# Mutations in a minibinder against a DUF4867 family protein

The binder covered a strand near the C-terminus of the target, a DUF4867 family protein from Pediococcus acidilactici, and a largely hydrophobic patch beside it. All structures and binding effects described here were computed, not measured in a laboratory.

Target sequence: MKSAGMLFGGMALSAGQCVGHCDAFSAIEFHQGSEVNITFSDVIMVLGKRRDLRNYEFHAVDDVQIFYIPQGTVFEMFSDTLHYSPIEVTLAGFKAVVVVLNGTNESLPSSFKTHNPMLVKKNKFQLAHATRTDKVKAGILPGVKGPLVQVRPIQD

Starting binder, 65 residues: MELIRTLKFPGNRFIYLFRAEDPDGRVWVYVVPLKRDDDDEDDDEIERRARRRAERVERRMRRRR

The binder's third strand paired with target residues Leu148 to Ile154 through backbone hydrogen bonds. Its first two strands lay against the target's Ile66, Tyr68 and Pro70, and its helix reached Arg152, Ile154 and Asp156. Each trial was made from, and compared with, the best design so far, called the working design.

## Trial 1: P33N

Taken on its own, P33N appeared to favor predicted binding. Both side chains, on the binder's third strand, only grazed the target's Ile154. Unlike proline, asparagine has a backbone NH, which may have suited strand pairing. The mutation entered the working design.

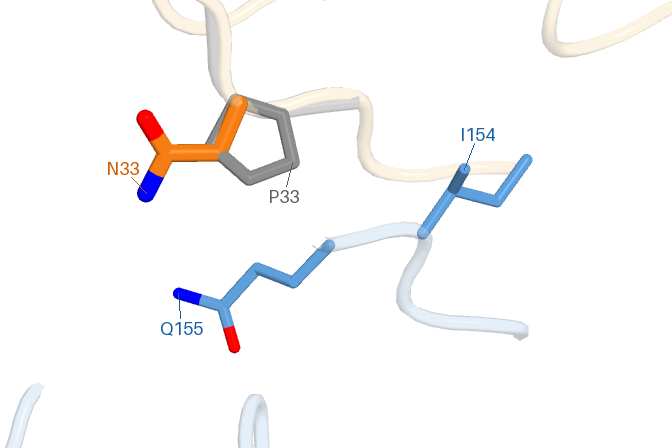
P33N near Ile154 and Gln155, with the old side chain in gray, the new one in orange and target residues in blue. Here and below, any dashes link polar atoms that lie close in one sampled model; the text goes by what most predictions agree on, which may be fewer bonds.

## Trial 2: W28E

With W28E, binding was expected to decrease relative to the working design. The third-strand tryptophan had lain across the target's Gln150, Val151 and Arg152. Glutamate kept Gln150 and formed a salt bridge with Arg152, which apparently could not replace the broad aromatic surface. Trp28 was retained.

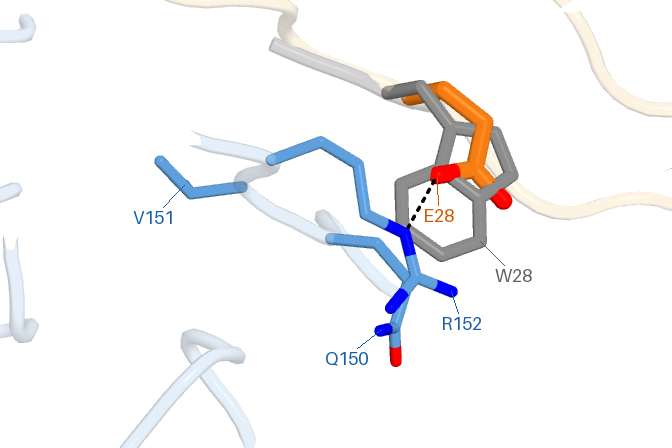
W28E with target residues Gln150, Val151 and Arg152.

## Trial 3: V31T

Bearing V31T, the binder was predicted to bind far less strongly. Valine had pointed from the third strand toward the target's Ile44 and Tyr68, and the variant could not be placed reliably. Threonine has nearly the same shape, so its hydroxyl was probably unwelcome in these nonpolar surroundings. The mutation was dropped.

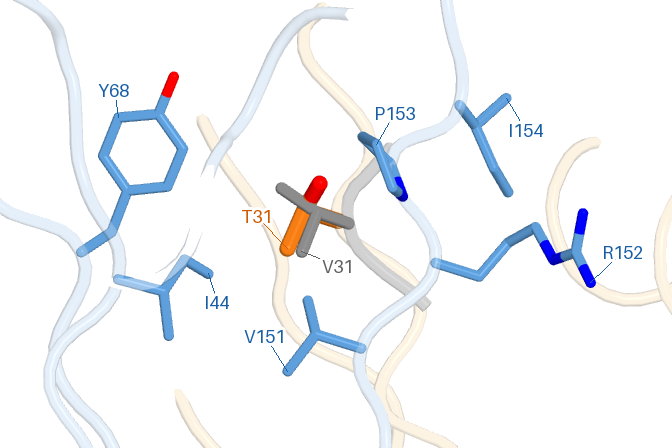
V31T with target residues Ile44, Tyr68 and Val151 to Ile154.

## Trial 4: W28R

W28R appeared to disfavor predicted binding and was rejected. Arginine hydrogen-bonded to the target's Gln150 but lost tryptophan's contact with Val151 and brought a positive charge close to Arg152. Since both charges had fared worse here, loss of the ring was the likely common cause.

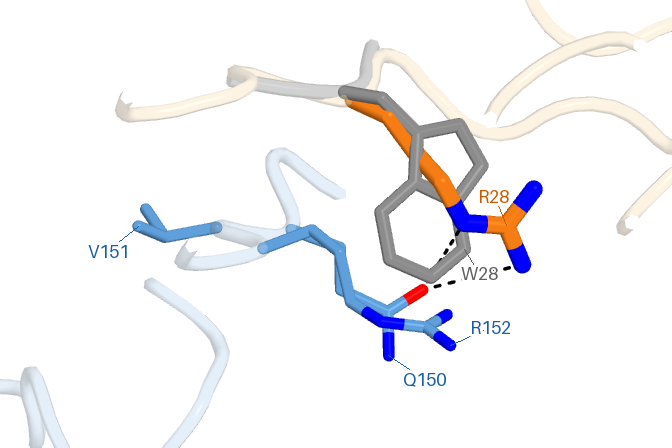
W28R with target residues Gln150, Val151 and Arg152.

## Trial 5: R26S

Once R26S was introduced, binding was expected to fall. At the start of the third strand, arginine had rested on the target's Leu148 and hydrogen-bonded to Gln150. Serine, presumably too short to do either, only brushed Pro147 and Gln150. Arg26 stayed.

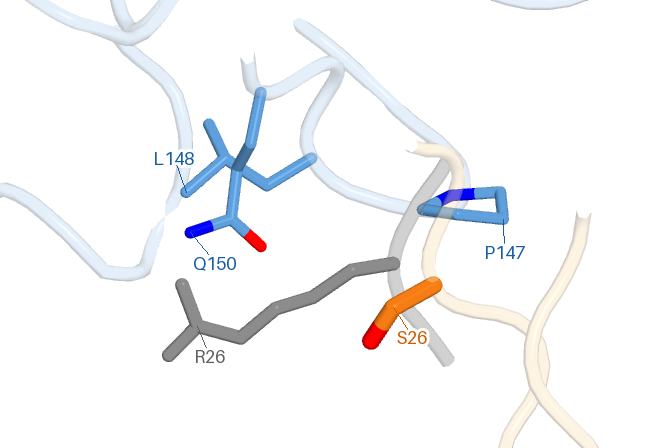
R26S with target residues Pro147, Leu148 and Gln150.

## Trial 6: V32F

The binder carrying V32F was predicted to bind much more weakly. The third-strand valine had sat against the target's Ile154, whereas the variant had no dependable bound arrangement. The larger ring may have crowded this site, and valine was kept.

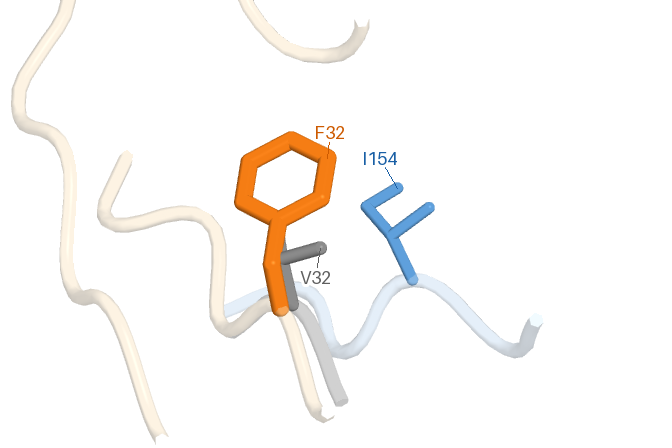
V32F with target residue Ile154.

## Trial 7: R53I

On its own, R53I appeared binding-neutral in the prediction. The helix arginine had formed a salt bridge with the target's Asp156, while isoleucine made only glancing contact with Ile154. That charge pair therefore seemed dispensable. The working design was unchanged.

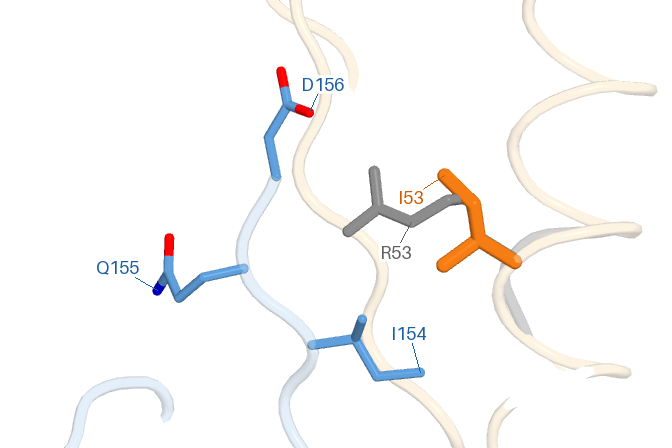
R53I with target residues Ile154, Gln155 and Asp156.

## Trial 8: A54Q

With A54Q, binding was expected to drop sharply. The helix alanine had only just reached the target's Ile154, yet the variant could not be positioned with confidence. Glutamine may have lacked room, although so light a contact did not explain the loss. Ala54 remained.

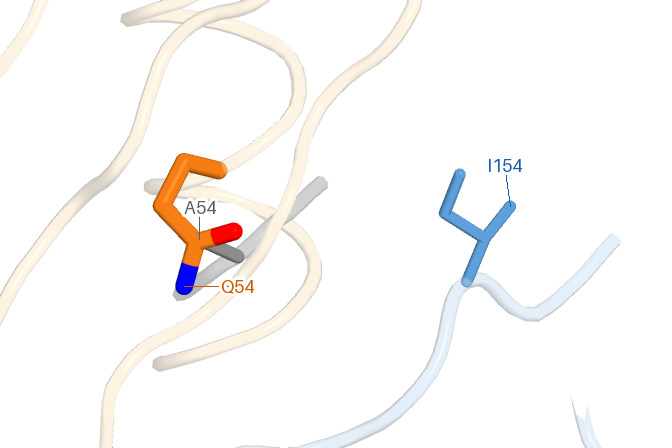
A54Q with target residue Ile154.

## Trial 9: V57A

Bearing V57A, the binder had far weaker predicted binding. Valine had reached from the helix to the target's Arg152 and Ile154, and no trustworthy complex emerged with alanine. Removing two methyl groups probably spoiled a close fit. The mutation was discarded.

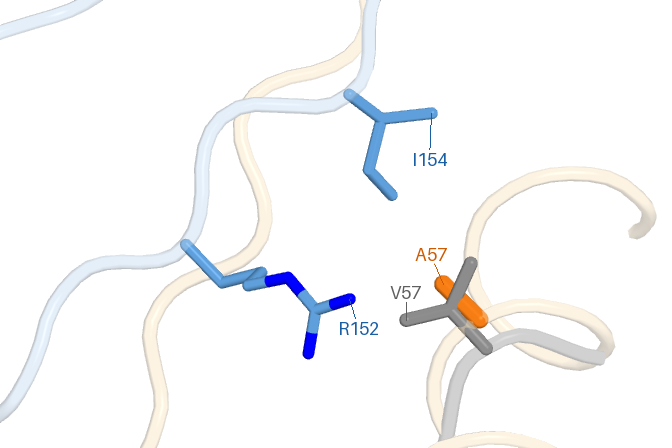
V57A with target residues Arg152 and Ile154.

## Trial 10: Y30E

Y30E appeared to disfavor predicted binding strongly and was not kept. The third-strand tyrosine had covered the target's Arg152 and Ile154, and the variant's placement was uncertain. Glutamate could in principle pair with arginine, but it offered little nonpolar surface to either residue.

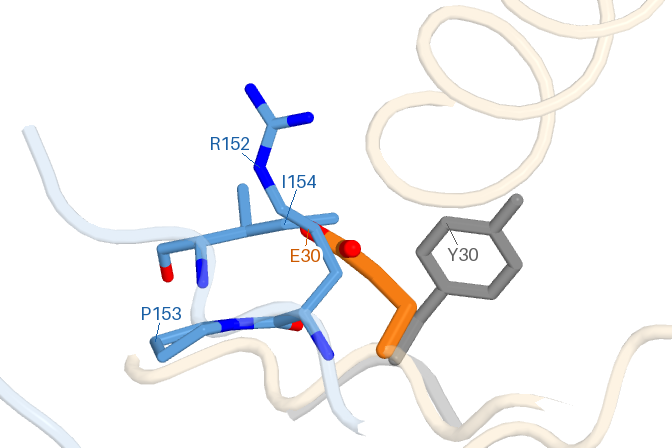
Y30E, overlaid on the earlier design's pose, with target residues Arg152, Pro153 and Ile154.

## Trial 11: E21W + R26Y + M61N

With E21W + R26Y + M61N, binding was expected to decrease. Trp21, on the second strand, reached the target's Val61 and Pro147, where glutamate had made no lasting contact. Tyr26 lay against Leu148 and Gln150 without arginine's hydrogen bond, and Asn61, in the helix, replaced packing against Arg152 with a hydrogen bond. Elsewhere, the binder's Ile4 and Leu17 lost contacts with the hydrophobic patch. No single mutation could be blamed, and none was kept.

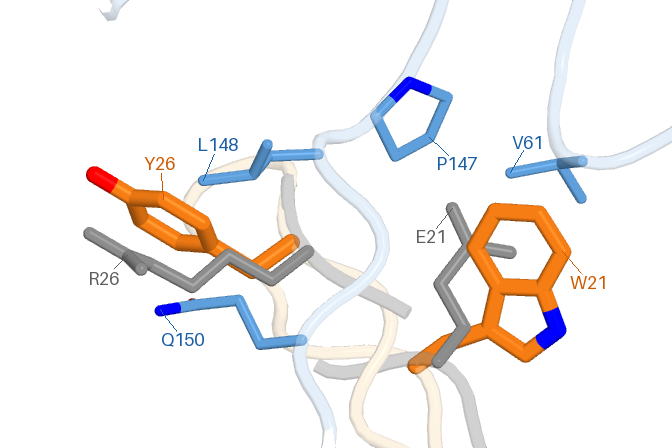
R26Y and E21W with target residues Val61, Pro147, Leu148 and Gln150.

## Trial 12: I15V

Bearing I15V, the binder was predicted to bind far more strongly. Both residues touched the target's Tyr68 from the second strand, and the binder's Phe9 now met that ring too. The smaller side chain may have let the sheet settle closer, though the contacts hardly accounted for so large a gain. I15V joined the working design.

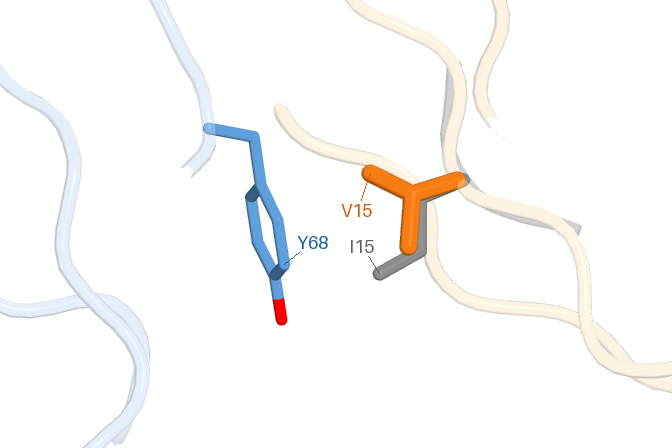
I15V with target residue Tyr68.

## Trial 13: F9K + L34I + R53M

Taken together, F9K + L34I + R53M appeared to favor predicted binding. On the first strand, Lys9 exchanged phenylalanine's contacts with the target's Tyr68 and Pro70 for a salt bridge with Asp42. Ile34, on the third strand, reached Asp156, whereas leucine had held no consistent contact. Met53 gave up arginine's salt bridge but lay against both Ile154 and Asp156. The binder's Asn33 also gained hydrogen bonds to the backbone of Val89 and Ile154. The credit could not be divided, and all three were carried forward.

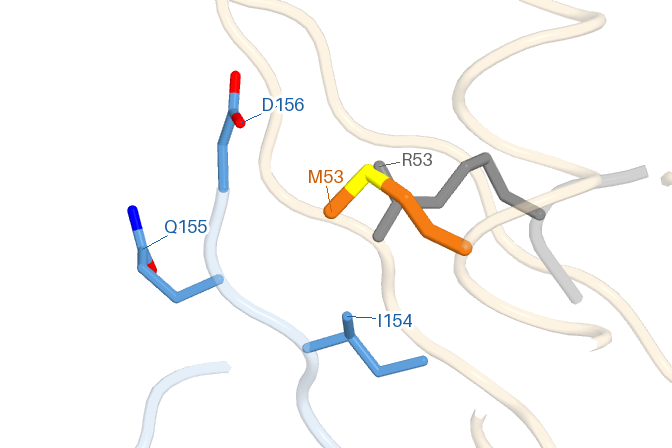
R53M with target residues Ile154, Gln155 and Asp156.

## Trial 14: V31A + D37R + M61L

With V31A + D37R + M61L, binding was expected to stay about level. Ala31 kept valine's backbone hydrogen bonds and its contact with the target's Val89, its packing partner by this stage. D37R removed a loop charge lying near the like-charged Asp156 without adding a stable contact, and Leu61 touched Arg152 more lightly than methionine had. Opposing effects may have cancelled. The set was not adopted.

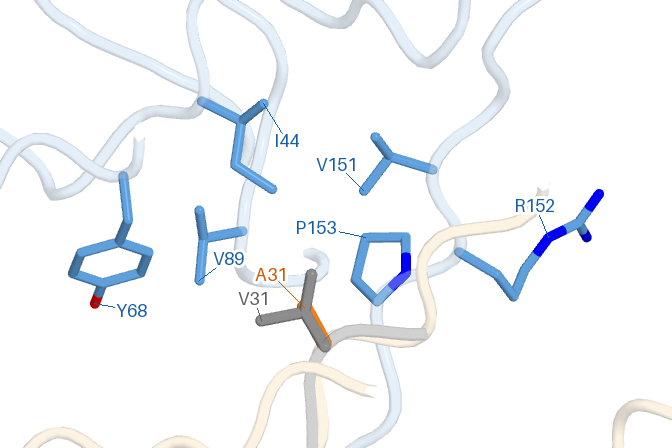
V31A with target residues Ile44, Tyr68, Val89 and Val151 to Pro153.

## Trial 15: Y30R

The binder carrying Y30R was predicted to bind much less strongly. Without tyrosine over the target's Arg152 and Ile154, the complex could not be modelled reliably. Charge repulsion may have contributed, but the similar result with glutamate pointed to loss of the ring. Tyr30 was retained.

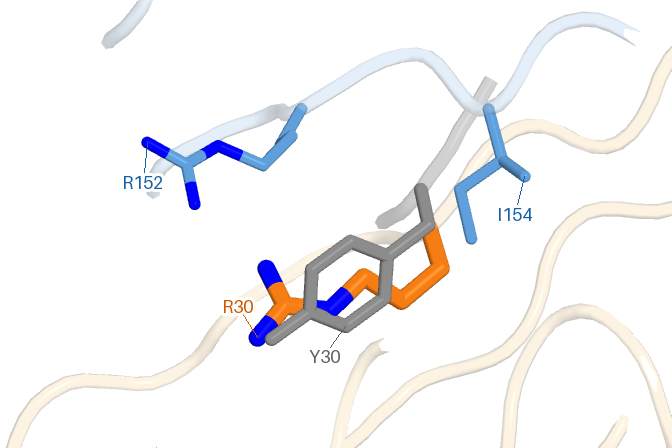
Y30R with target residues Arg152 and Ile154.

## Trial 16: L7H

Taken alone, L7H appeared neutral for predicted binding. Histidine preserved the first-strand leucine's contact with the target's Tyr68 and added Pro70, suggesting that a ring could substitute here. The extra contact brought no clear benefit, and Leu7 stayed.

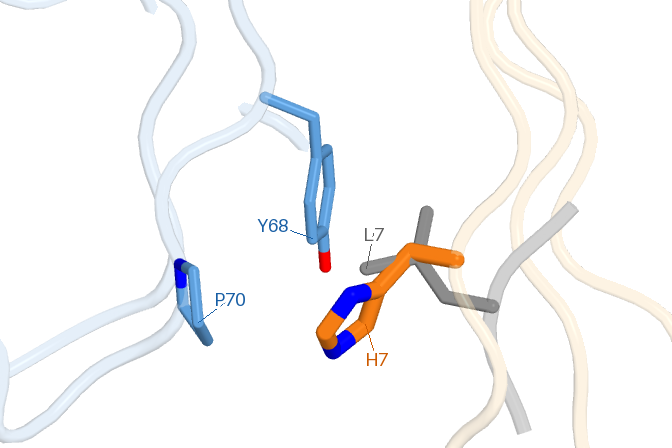
L7H with target residues Tyr68 and Pro70.

## Trial 17: L7K + K9N + V57I

Once L7K + K9N + V57I was introduced, binding was expected to decline steeply. Lys7 only skimmed the target's Tyr68, Asn9 lost the salt bridge with Asp42, and Ile57 kept valine's contacts with Arg152 and Ile154. The binder's Asn33 also lost its hydrogen bonds to the backbone of Val89 and Ile154. The first-strand losses were plausible causes, but crowding by Ile57 could not be excluded. All three were dropped.

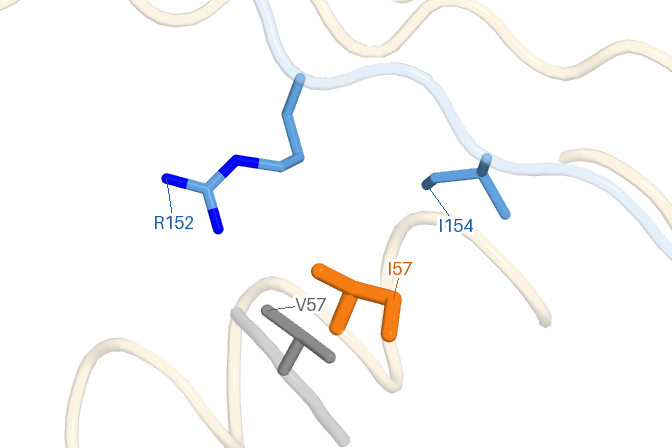
V57I with target residues Arg152 and Ile154.

## Trial 18: V31A

Bearing V31A alone, the binder was predicted to bind with about the same strength. Alanine preserved the contact with the target's Val89 and the backbone hydrogen bonds to Arg152 and Ile154. Set beside V31T, tested in an earlier background, this suggested that polarity mattered more than size here. The working design kept valine.

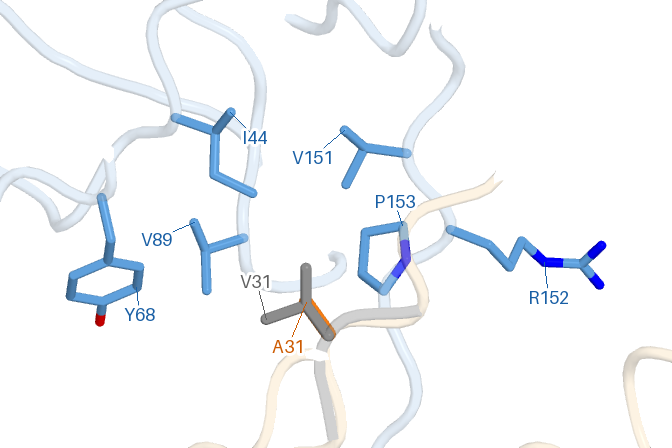
V31A with target residues Ile44, Tyr68, Val89 and Val151 to Pro153.

## The final design

The best design came from trial 13 and carried F9K + I15V + P33N + L34I + R53M. It was predicted to bind far better than the starting binder, with a confidently modelled interface.

Final sequence: MELIRTLKKPGNRFVYLFRAEDPDGRVWVYVVNIKRDDDDEDDDEIERRARRMAERVERRMRRRR

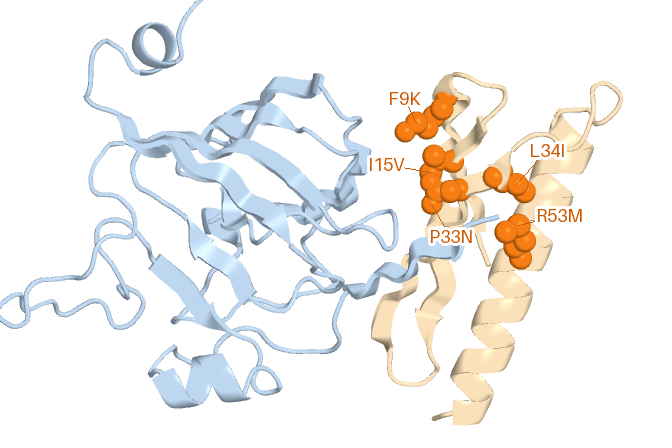
The final complex, with the target in pale blue, the binder in pale orange and side chains that differ from the start as orange spheres.

## What the predictions favored

The predictions favored a binder strand, residues 27 to 33, paired with the target's backbone from Leu148 to Asp156, with asparagine preferred to proline at 33. Along it, they favored a long hydrogen-bonding side chain at 26 for the target's Gln150, aromatic rings at 28 and 30 flanking Arg152, and a small nonpolar residue at 31.

Around the target's Ile154, compact side chains were preferred: the binder's Val32, Ala54 and Val57. Against the target's Tyr68, valine outperformed isoleucine at binder position 15, and leucine or histidine served at 7. Lys9, Ile34 and Met53 were supported only as a group.

The changes to avoid were charges of either sign at binder positions 28 and 30, a hydroxyl at 31, added bulk at 32 or 54, and shortening at 26 or 57. In these models, a salt bridge did not make up for a lost aromatic surface.